Designing a minibinder for a DUF1643 domain-containing protein from Flavobacteriaceae

Target sequence: MKYYCLPENDNEKRFALGIKGKRNLLCIALNPNTANAEKLDGTTRNLERIARDNGYDGWLMTNLYPTRNPKGNNLLNEADEKLFWENIQSIDTLVSSKELNIKDVLLGWGDDIKAKPYFSPSIYAIYDRLNKHGLNYYAFRVNQSGNPSHPSPMTINTKYKSDEKIKLTEFDFHSYAKQFKPMNFQ

Starting binder, 64 residues: SLEEVKKEVIKKAKSKEDAESRLNFVQFFLFSNGIEDLSDSDSEFLLSQFASPNFDFLNLKRSS

The predicted pose of the binder on its target:
Amino acid sequence: MKYYCLPENDNEKRFALGIKGKRNLLCIALNPNTANAEKLDGTTRNLERIARDNGYDGWLMTNLYPTRNPKGNNLLNEADEKLFWENIQSIDTLVSSKELNIKDVLLGWGDDIKAKPYFSPSIYAIYDRLNKHGLNYYAFRVNQSGNPSHPSPMTINTKYKSDEKIKLTEFDFHSYAKQFKPMNFQ
Amino acid sequence: SLEEVKKEVIKKAKSKEDAESRLNFVQFFLFSNGIEDLSDSDSEFLLSQFASPNFDFLNLKRSS
């Protein structure tokens, strides 16, 4: 079984990681950590569990911003404009694929969307760009803030038993996205 | 071959950063279309889109 990581050999960024199946779930989280094609991390193992629990045999992890931040201090305050749009286009390319046949999107960026000025504008850009595809949007849990929960080990281990099925529920992304604004790159 | 396509993409890129972007989206194209063995028509399409002087990663098209 082979995981895909795009780019394959980049320690600084990751646009996508996952495994293709017959029925694929696409997740949009916050930003990547350490996982790559050779080794999953806690968050990507949780996505694999969530996908299995909901009848998906394939999954892809994407993020609001593609810069890896395993230590919590690698994210710059200002967005790289090209990197920002490459990430949005990467997600659009995946959902446009007839081969992957993605219908269902798990939103999972959590509450830290104000930690950097580009996270909230990424939500706007993703909604705006993906609107044409007729996708179904889900969350596995919604935080008290109204944000879709991030599938981190802390959240999953605290909220679910190890043998409990983690079920997806519909998320009204259209109404949720109205609070966000586009990124101004000047 | 894929190596020949990659070399031409790099040659036509405007910078090292542009080359990296073009090559990343070549990989996205191959993955998203399930292409493991590159046909002649796949090679022509890749060159027409990813080695173009008008390459725009925001307006990518699927092969015909």

The site combines a helical stretch of the target, including Lys82, Trp85, Glu86, Gln89, Ser90, Thr93 and Leu94, with strand residues Tyr4, Leu6, Phe15 and Leu60. Nearby loops supply charged residues such as Asp10 and Lys13. The binder meets this surface with its second helix and a loop near its C-terminus. All structures and binding effects here are computed, not measured, and may be mistaken.

Each design is made from the current lead, initially the starting binder, and compared with it. Substitutions are always in the binder.

1. Binder Phe25, in the second helix, rests against target Glu86 and Gln89, while loop residue Phe57 lies against those two plus Lys82 and Trp85. How is binding affected by F25M+F57Y? Negatively, and by a large predicted margin. The design has no reliable placement on the target. A flexible methionine and an added hydroxyl may disturb the packing on the target helix, but their effects cannot be separated.

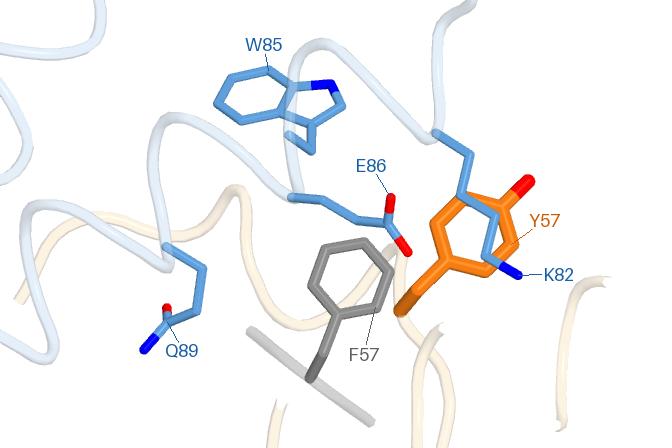
F57Y, overlaid on the earlier pose near target Lys82, Trp85, Glu86 and Gln89, with the old side chain gray, the new one orange and target residues blue. Here and below, any dashes link polar atoms that lie close in one sampled model; the text follows the consensus of the predictions, so the two can differ.

2. The same two phenylalanines share target Glu86 and Gln89. Does F25R+F57T compromise binding? Yes, severely, in the prediction. Arg25 hydrogen-bonds to target Ser90, and Thr57 retains only Lys82. Binder Leu60 and Lys61 move against the target helix, but apparently cannot make up for two broad nonpolar rings.

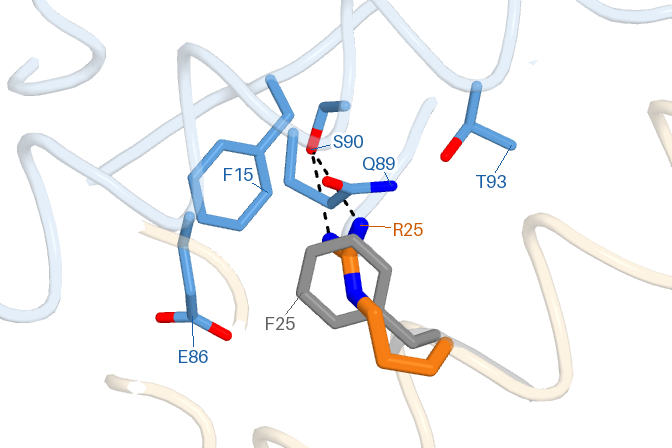
F25R with target Phe15, Glu86, Gln89, Ser90 and Thr93.

3. Binder Asp18, in the helix, grazes target Lys82. Loop residue Leu58 leans on target Trp85 and makes a backbone hydrogen bond with Arg129. Does D18S+L58E bring stronger binding than the current lead's? No, predicted binding weakens sharply, and no dependable pose emerges. Putting a charge against the tryptophan could be costly, as could removing one near Lys82.

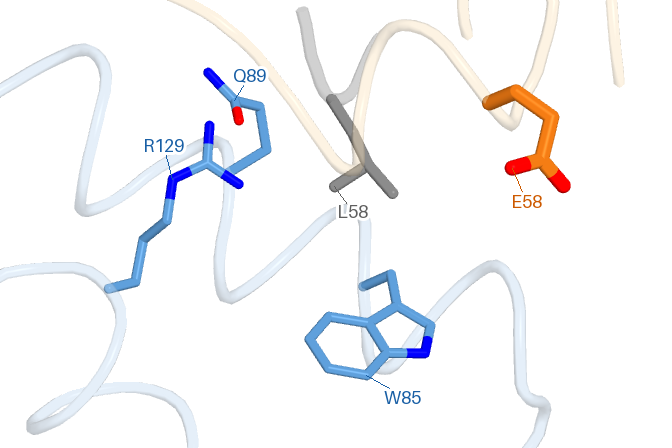
L58E, overlaid on the earlier pose, with target Trp85, Gln89 and Arg129.

4. Binder Phe31 reaches from the helix into a hydrophobic cluster of target Tyr4, Leu6, Leu60, Leu94 and Leu100. Is F31P a stronger binder, a weaker one, or no change? A much weaker predicted binder, with an uncertain position. Proline cannot fill the ring's space and lacks the backbone NH that a helix needs, so both packing and fold probably suffer.

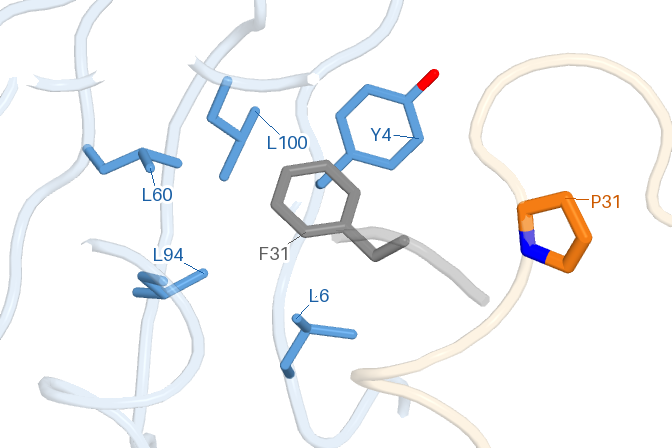
F31P, overlaid on the earlier pose, with target Tyr4, Leu6, Leu60, Leu94 and Leu100.

5. In the helix, binder Asn24 brushes target Pro7, Lys13 and Phe15, and Asn33 just reaches Glu99. Does N24E+N33G damage binding? It does; modelled binding suffers greatly. Glu24 packs against Pro7 and forms a salt bridge with Lys13, but also approaches the like charges of target Asp10 and Glu86. Gly33 still skims Glu99. Repulsion, a helix loosened by glycine, or both may be responsible.

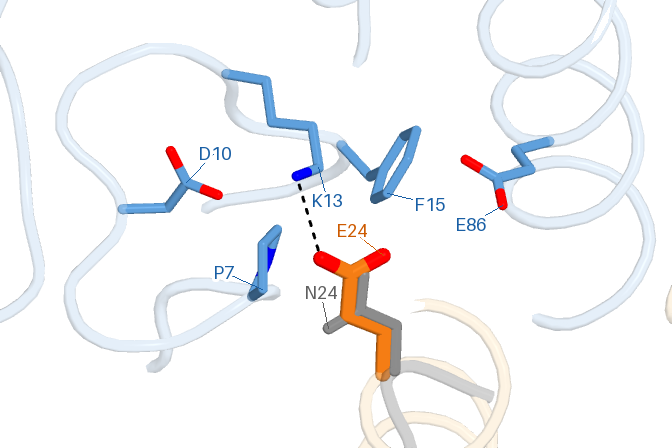
N24E with target Pro7, Asp10, Lys13, Phe15 and Glu86.

6. Binder Phe28, in the helix, sits among target Leu6, Phe15, Ala16, Ser90, Thr93 and Leu94. How is binding affected by F28I? Positively, with a large predicted gain. Ile28 keeps Leu6, Ser90 and Thr93. Binder Gln27 now meets target Pro7 and hydrogen-bonds to the Glu8 backbone, while the Phe31 backbone bonds to target Lys20. The smaller side chain probably lets the helix settle more snugly. This design becomes the current lead.

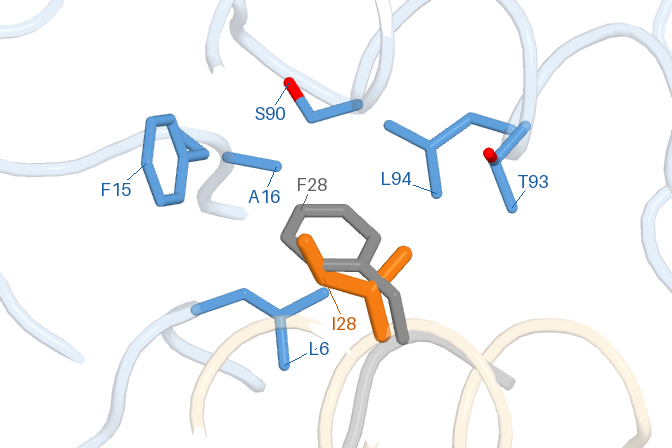
F28I with target Leu6, Phe15, Ala16, Ser90, Thr93 and Leu94.

7. Binder Glu36, in a loop, has only glancing contact with target Tyr4. Does E36D compromise binding? No, predicted binding is essentially intact. The shorter Asp36 makes no lasting contact, suggesting that the original contributes little. The current lead keeps Glu36.

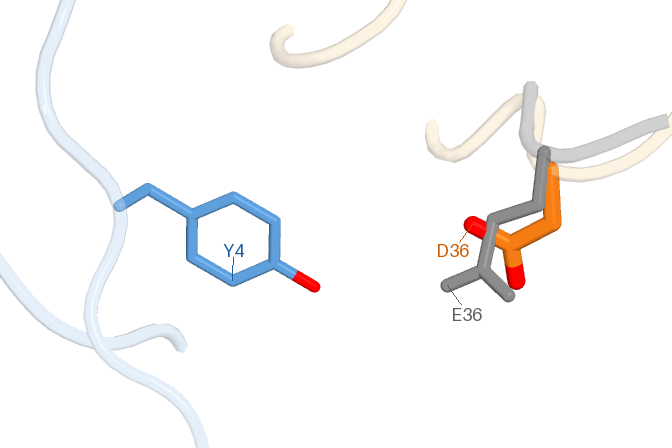
E36D with target Tyr4.

8. Binder Phe25 now covers target Glu86, Gln89 and Ser90, and Glu36 still grazes Tyr4. Does F25I+E36L bring stronger binding? No, computed binding weakens greatly. Ile25 touches the same three residues, and Leu36 finds no steady partner. Elsewhere, binder Asn24 gains a hydrogen bond to target Glu86 and Ile28 reaches Leu94, but Asn24 and Gln27 leave Pro7, and Glu17 loses its backbone bond to Lys82. The helix may have shifted, though neither substitution is tested alone.

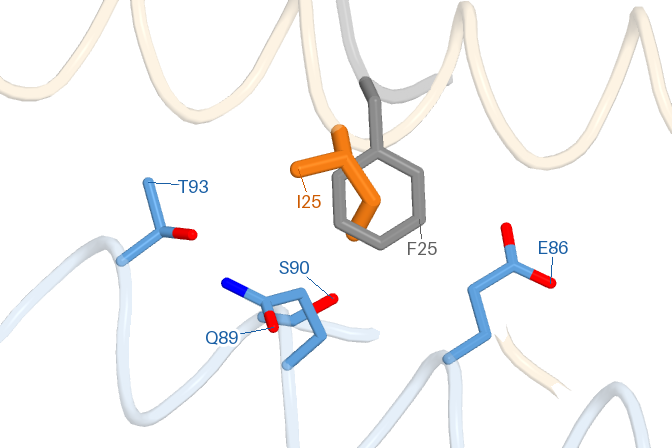
F25I with target Glu86, Gln89, Ser90 and Thr93.

9. Binder Glu20, in the helix, forms a salt bridge with target Lys13 while lying near the like-charged Asp10. Loop residue Arg62 has no consistent partner. Is E20Y+R62Q stronger, weaker or unchanged? Weaker, by a clear predicted margin. Tyr20 holds no steady contact, and Gln62 only brushes target Ser96. The lost salt bridge is a plausible cause, though the second substitution may contribute.

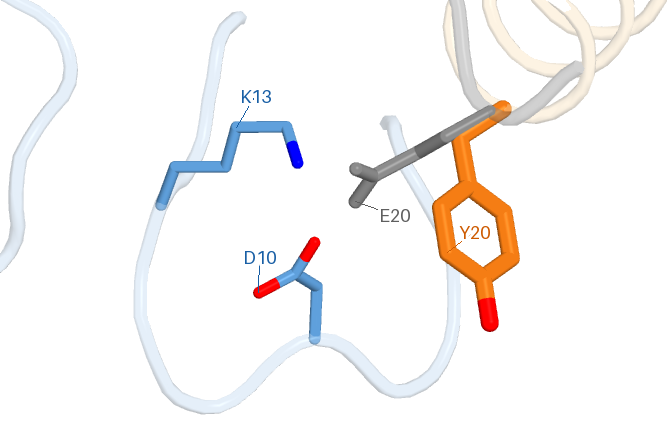
E20Y with target Asp10 and Lys13.

10. Binder Glu20 pairs with target Lys13, and Leu58 now only skims Trp85, Gln89 and Arg129. Does E20G+L58Y damage binding? It does; predicted binding falls steeply, leaving no trustworthy pose. Glycine removes the charge and tends to destabilize helices, while tyrosine adds bulk to the loop. Either could matter.

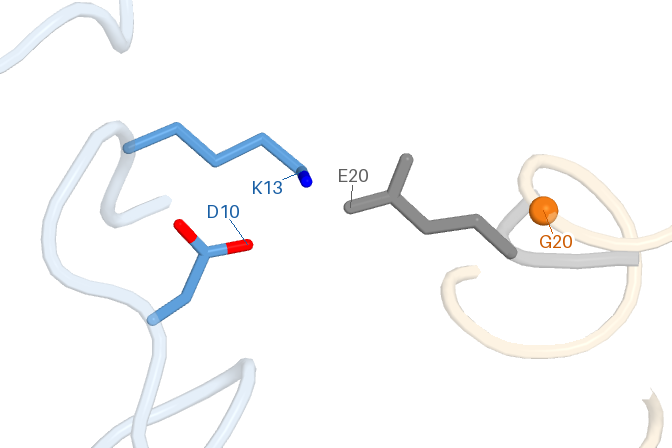
E20G with target Asp10 and Lys13.

11. Binder Asn24 lies against target Pro7 and Phe15, and Ser32, also helical, hydrogen-bonds through its backbone to Ser97. How is binding affected by N24D+S32A? Positively, with a clear predicted improvement. Asp24 keeps the packing and adds a salt bridge to Lys13, despite nearby Glu86. Unlike the longer Glu24 of design 5, it stays away from Asp10. Ala32 preserves the backbone bond and may steady the helix. Credit cannot be divided, and both substitutions enter the current lead.

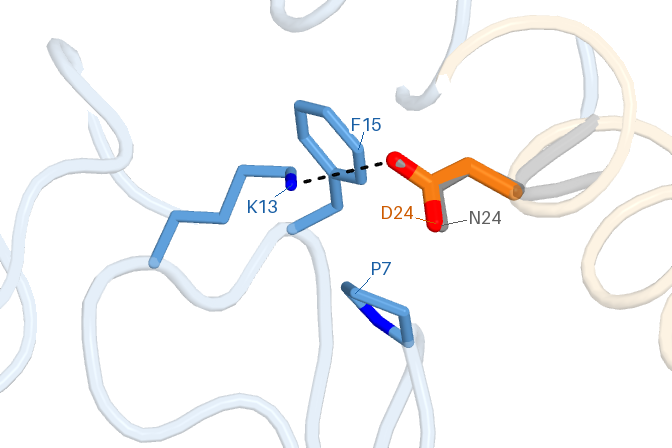
N24D with target Pro7, Lys13 and Phe15.

12. Binder Ile28 now nestles against target Leu6, Phe15, Ser90 and Thr93. Does I28F compromise binding? Yes, heavily, according to the prediction. Phe28 gains Leu94 but loses Phe15. Binder Ser21 picks up a hydrogen bond to target Lys82, while Glu20 parts from Lys13. Together with design 6, this suggests that the ring is too bulky for the helix to seat well.

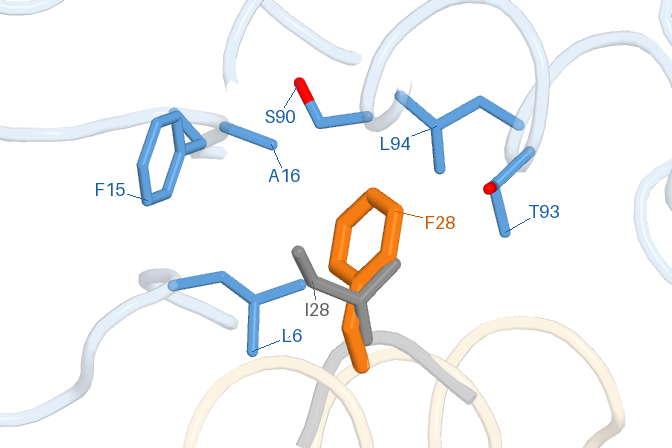
I28F with target Leu6, Phe15, Ala16, Ser90, Thr93 and Leu94.

13. Binder Ala32 engages target Ser97 through a backbone hydrogen bond. Does A32L bring stronger binding? No, modelled binding is far weaker. Leu32 presses against target Thr93, Ser97 and Leu100, but the hydrogen bond disappears. The larger side chain probably holds the backbone away where serine or alanine allows a close approach.

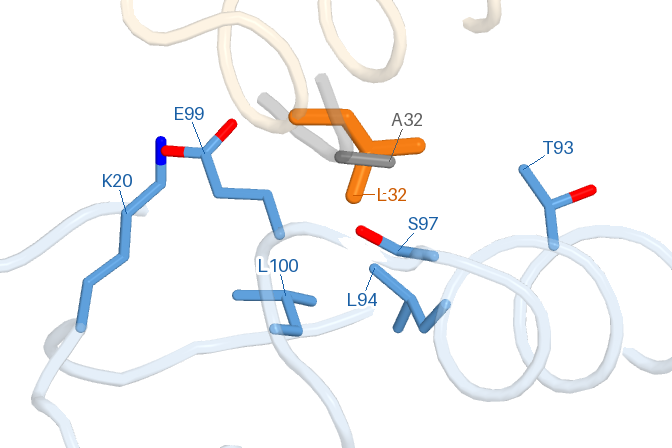
A32L with target Lys20, Thr93, Leu94, Ser97, Glu99 and Leu100.

14. Binder Ser21, in the helix, hydrogen-bonds to target Glu86. Is S21Y stronger, weaker or unchanged? Much weaker, as predicted. Tyr21 lies against Glu86 without that bond. Binder Glu17 also loses its packing on target Lys82, and Glu20 its salt bridge to Lys13, so the ring may be levering this end of the helix away.

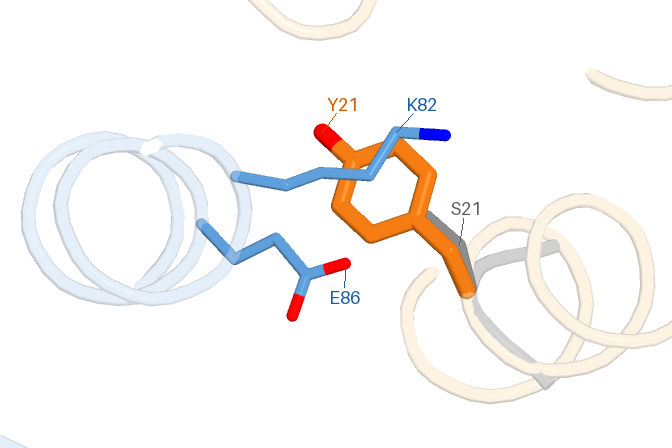
S21Y with target Lys82 and Glu86.

15. Binder Asn33 makes only faint contact with target Glu99. Does N33Y damage binding? It doesn't; computed binding is about the same. Tyr33 rests on target Ser97, while binder Ile28 loses Ser90 and Arg62 loses a hydrogen bond to the Ser96 backbone. The gain and losses may cancel. The current lead keeps Asn33.

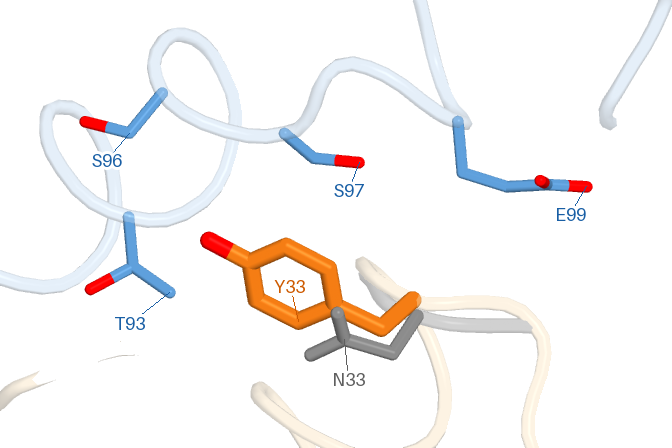
N33Y with target Thr93, Ser96, Ser97 and Glu99.

16. Binder Asp18 and Glu36 lightly touch target Lys82 and Tyr4, respectively. How is binding affected by D18Y+E36D? Negatively, with a large predicted loss and no settled pose. E36D alone made little difference on an earlier lead, so suspicion falls on Tyr18. The slight contact of Asp18 does not explain so large an effect.

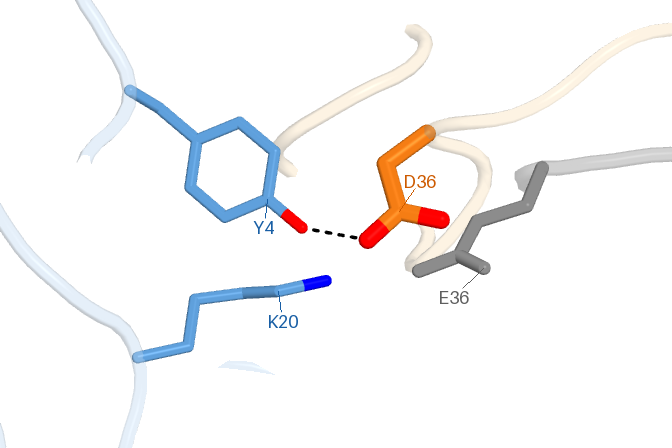
E36D with target Tyr4 and Lys20.

The best design overall is design 11, which carries N24D+F28I+S32A. It has a confidently modelled interface and is predicted to bind far better than the starting binder.

Final sequence: SLEEVKKEVIKKAKSKEDAESRLDFVQIFLFANGIEDLSDSDSEFLLSQFASPNFDFLNLKRSS

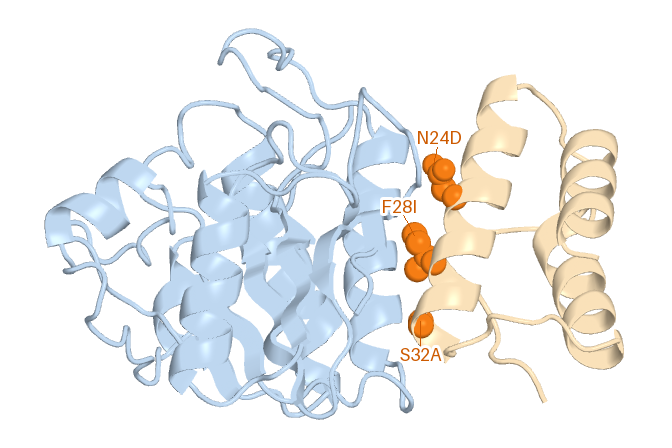
The final complex, with the target pale blue, the binder pale orange and side chains that differ from the start as orange spheres.

The predictions favor a closely seated second helix with carefully sized side chains. Binder position 28 does better with isoleucine than phenylalanine against target Leu6, Phe15, Ser90 and Thr93, whereas Phe31 suits the hydrophobic cluster around Tyr4, Leu60, Leu94 and Leu100. Small residues are preferred at 21 and 32, preserving hydrogen bonds to target Glu86 and Ser97.

Paired substitutions give less certain support for acidic Glu20 and Asp24 beside target Lys13, for Phe25 and Phe57 on the target helix, and for retaining Asp18 and Leu58. Positions 33 and 36 tolerate the single substitutions tried. The predictions argue against bulk at 21, 28 or 32, proline at 31, and possibly glycine within the helix.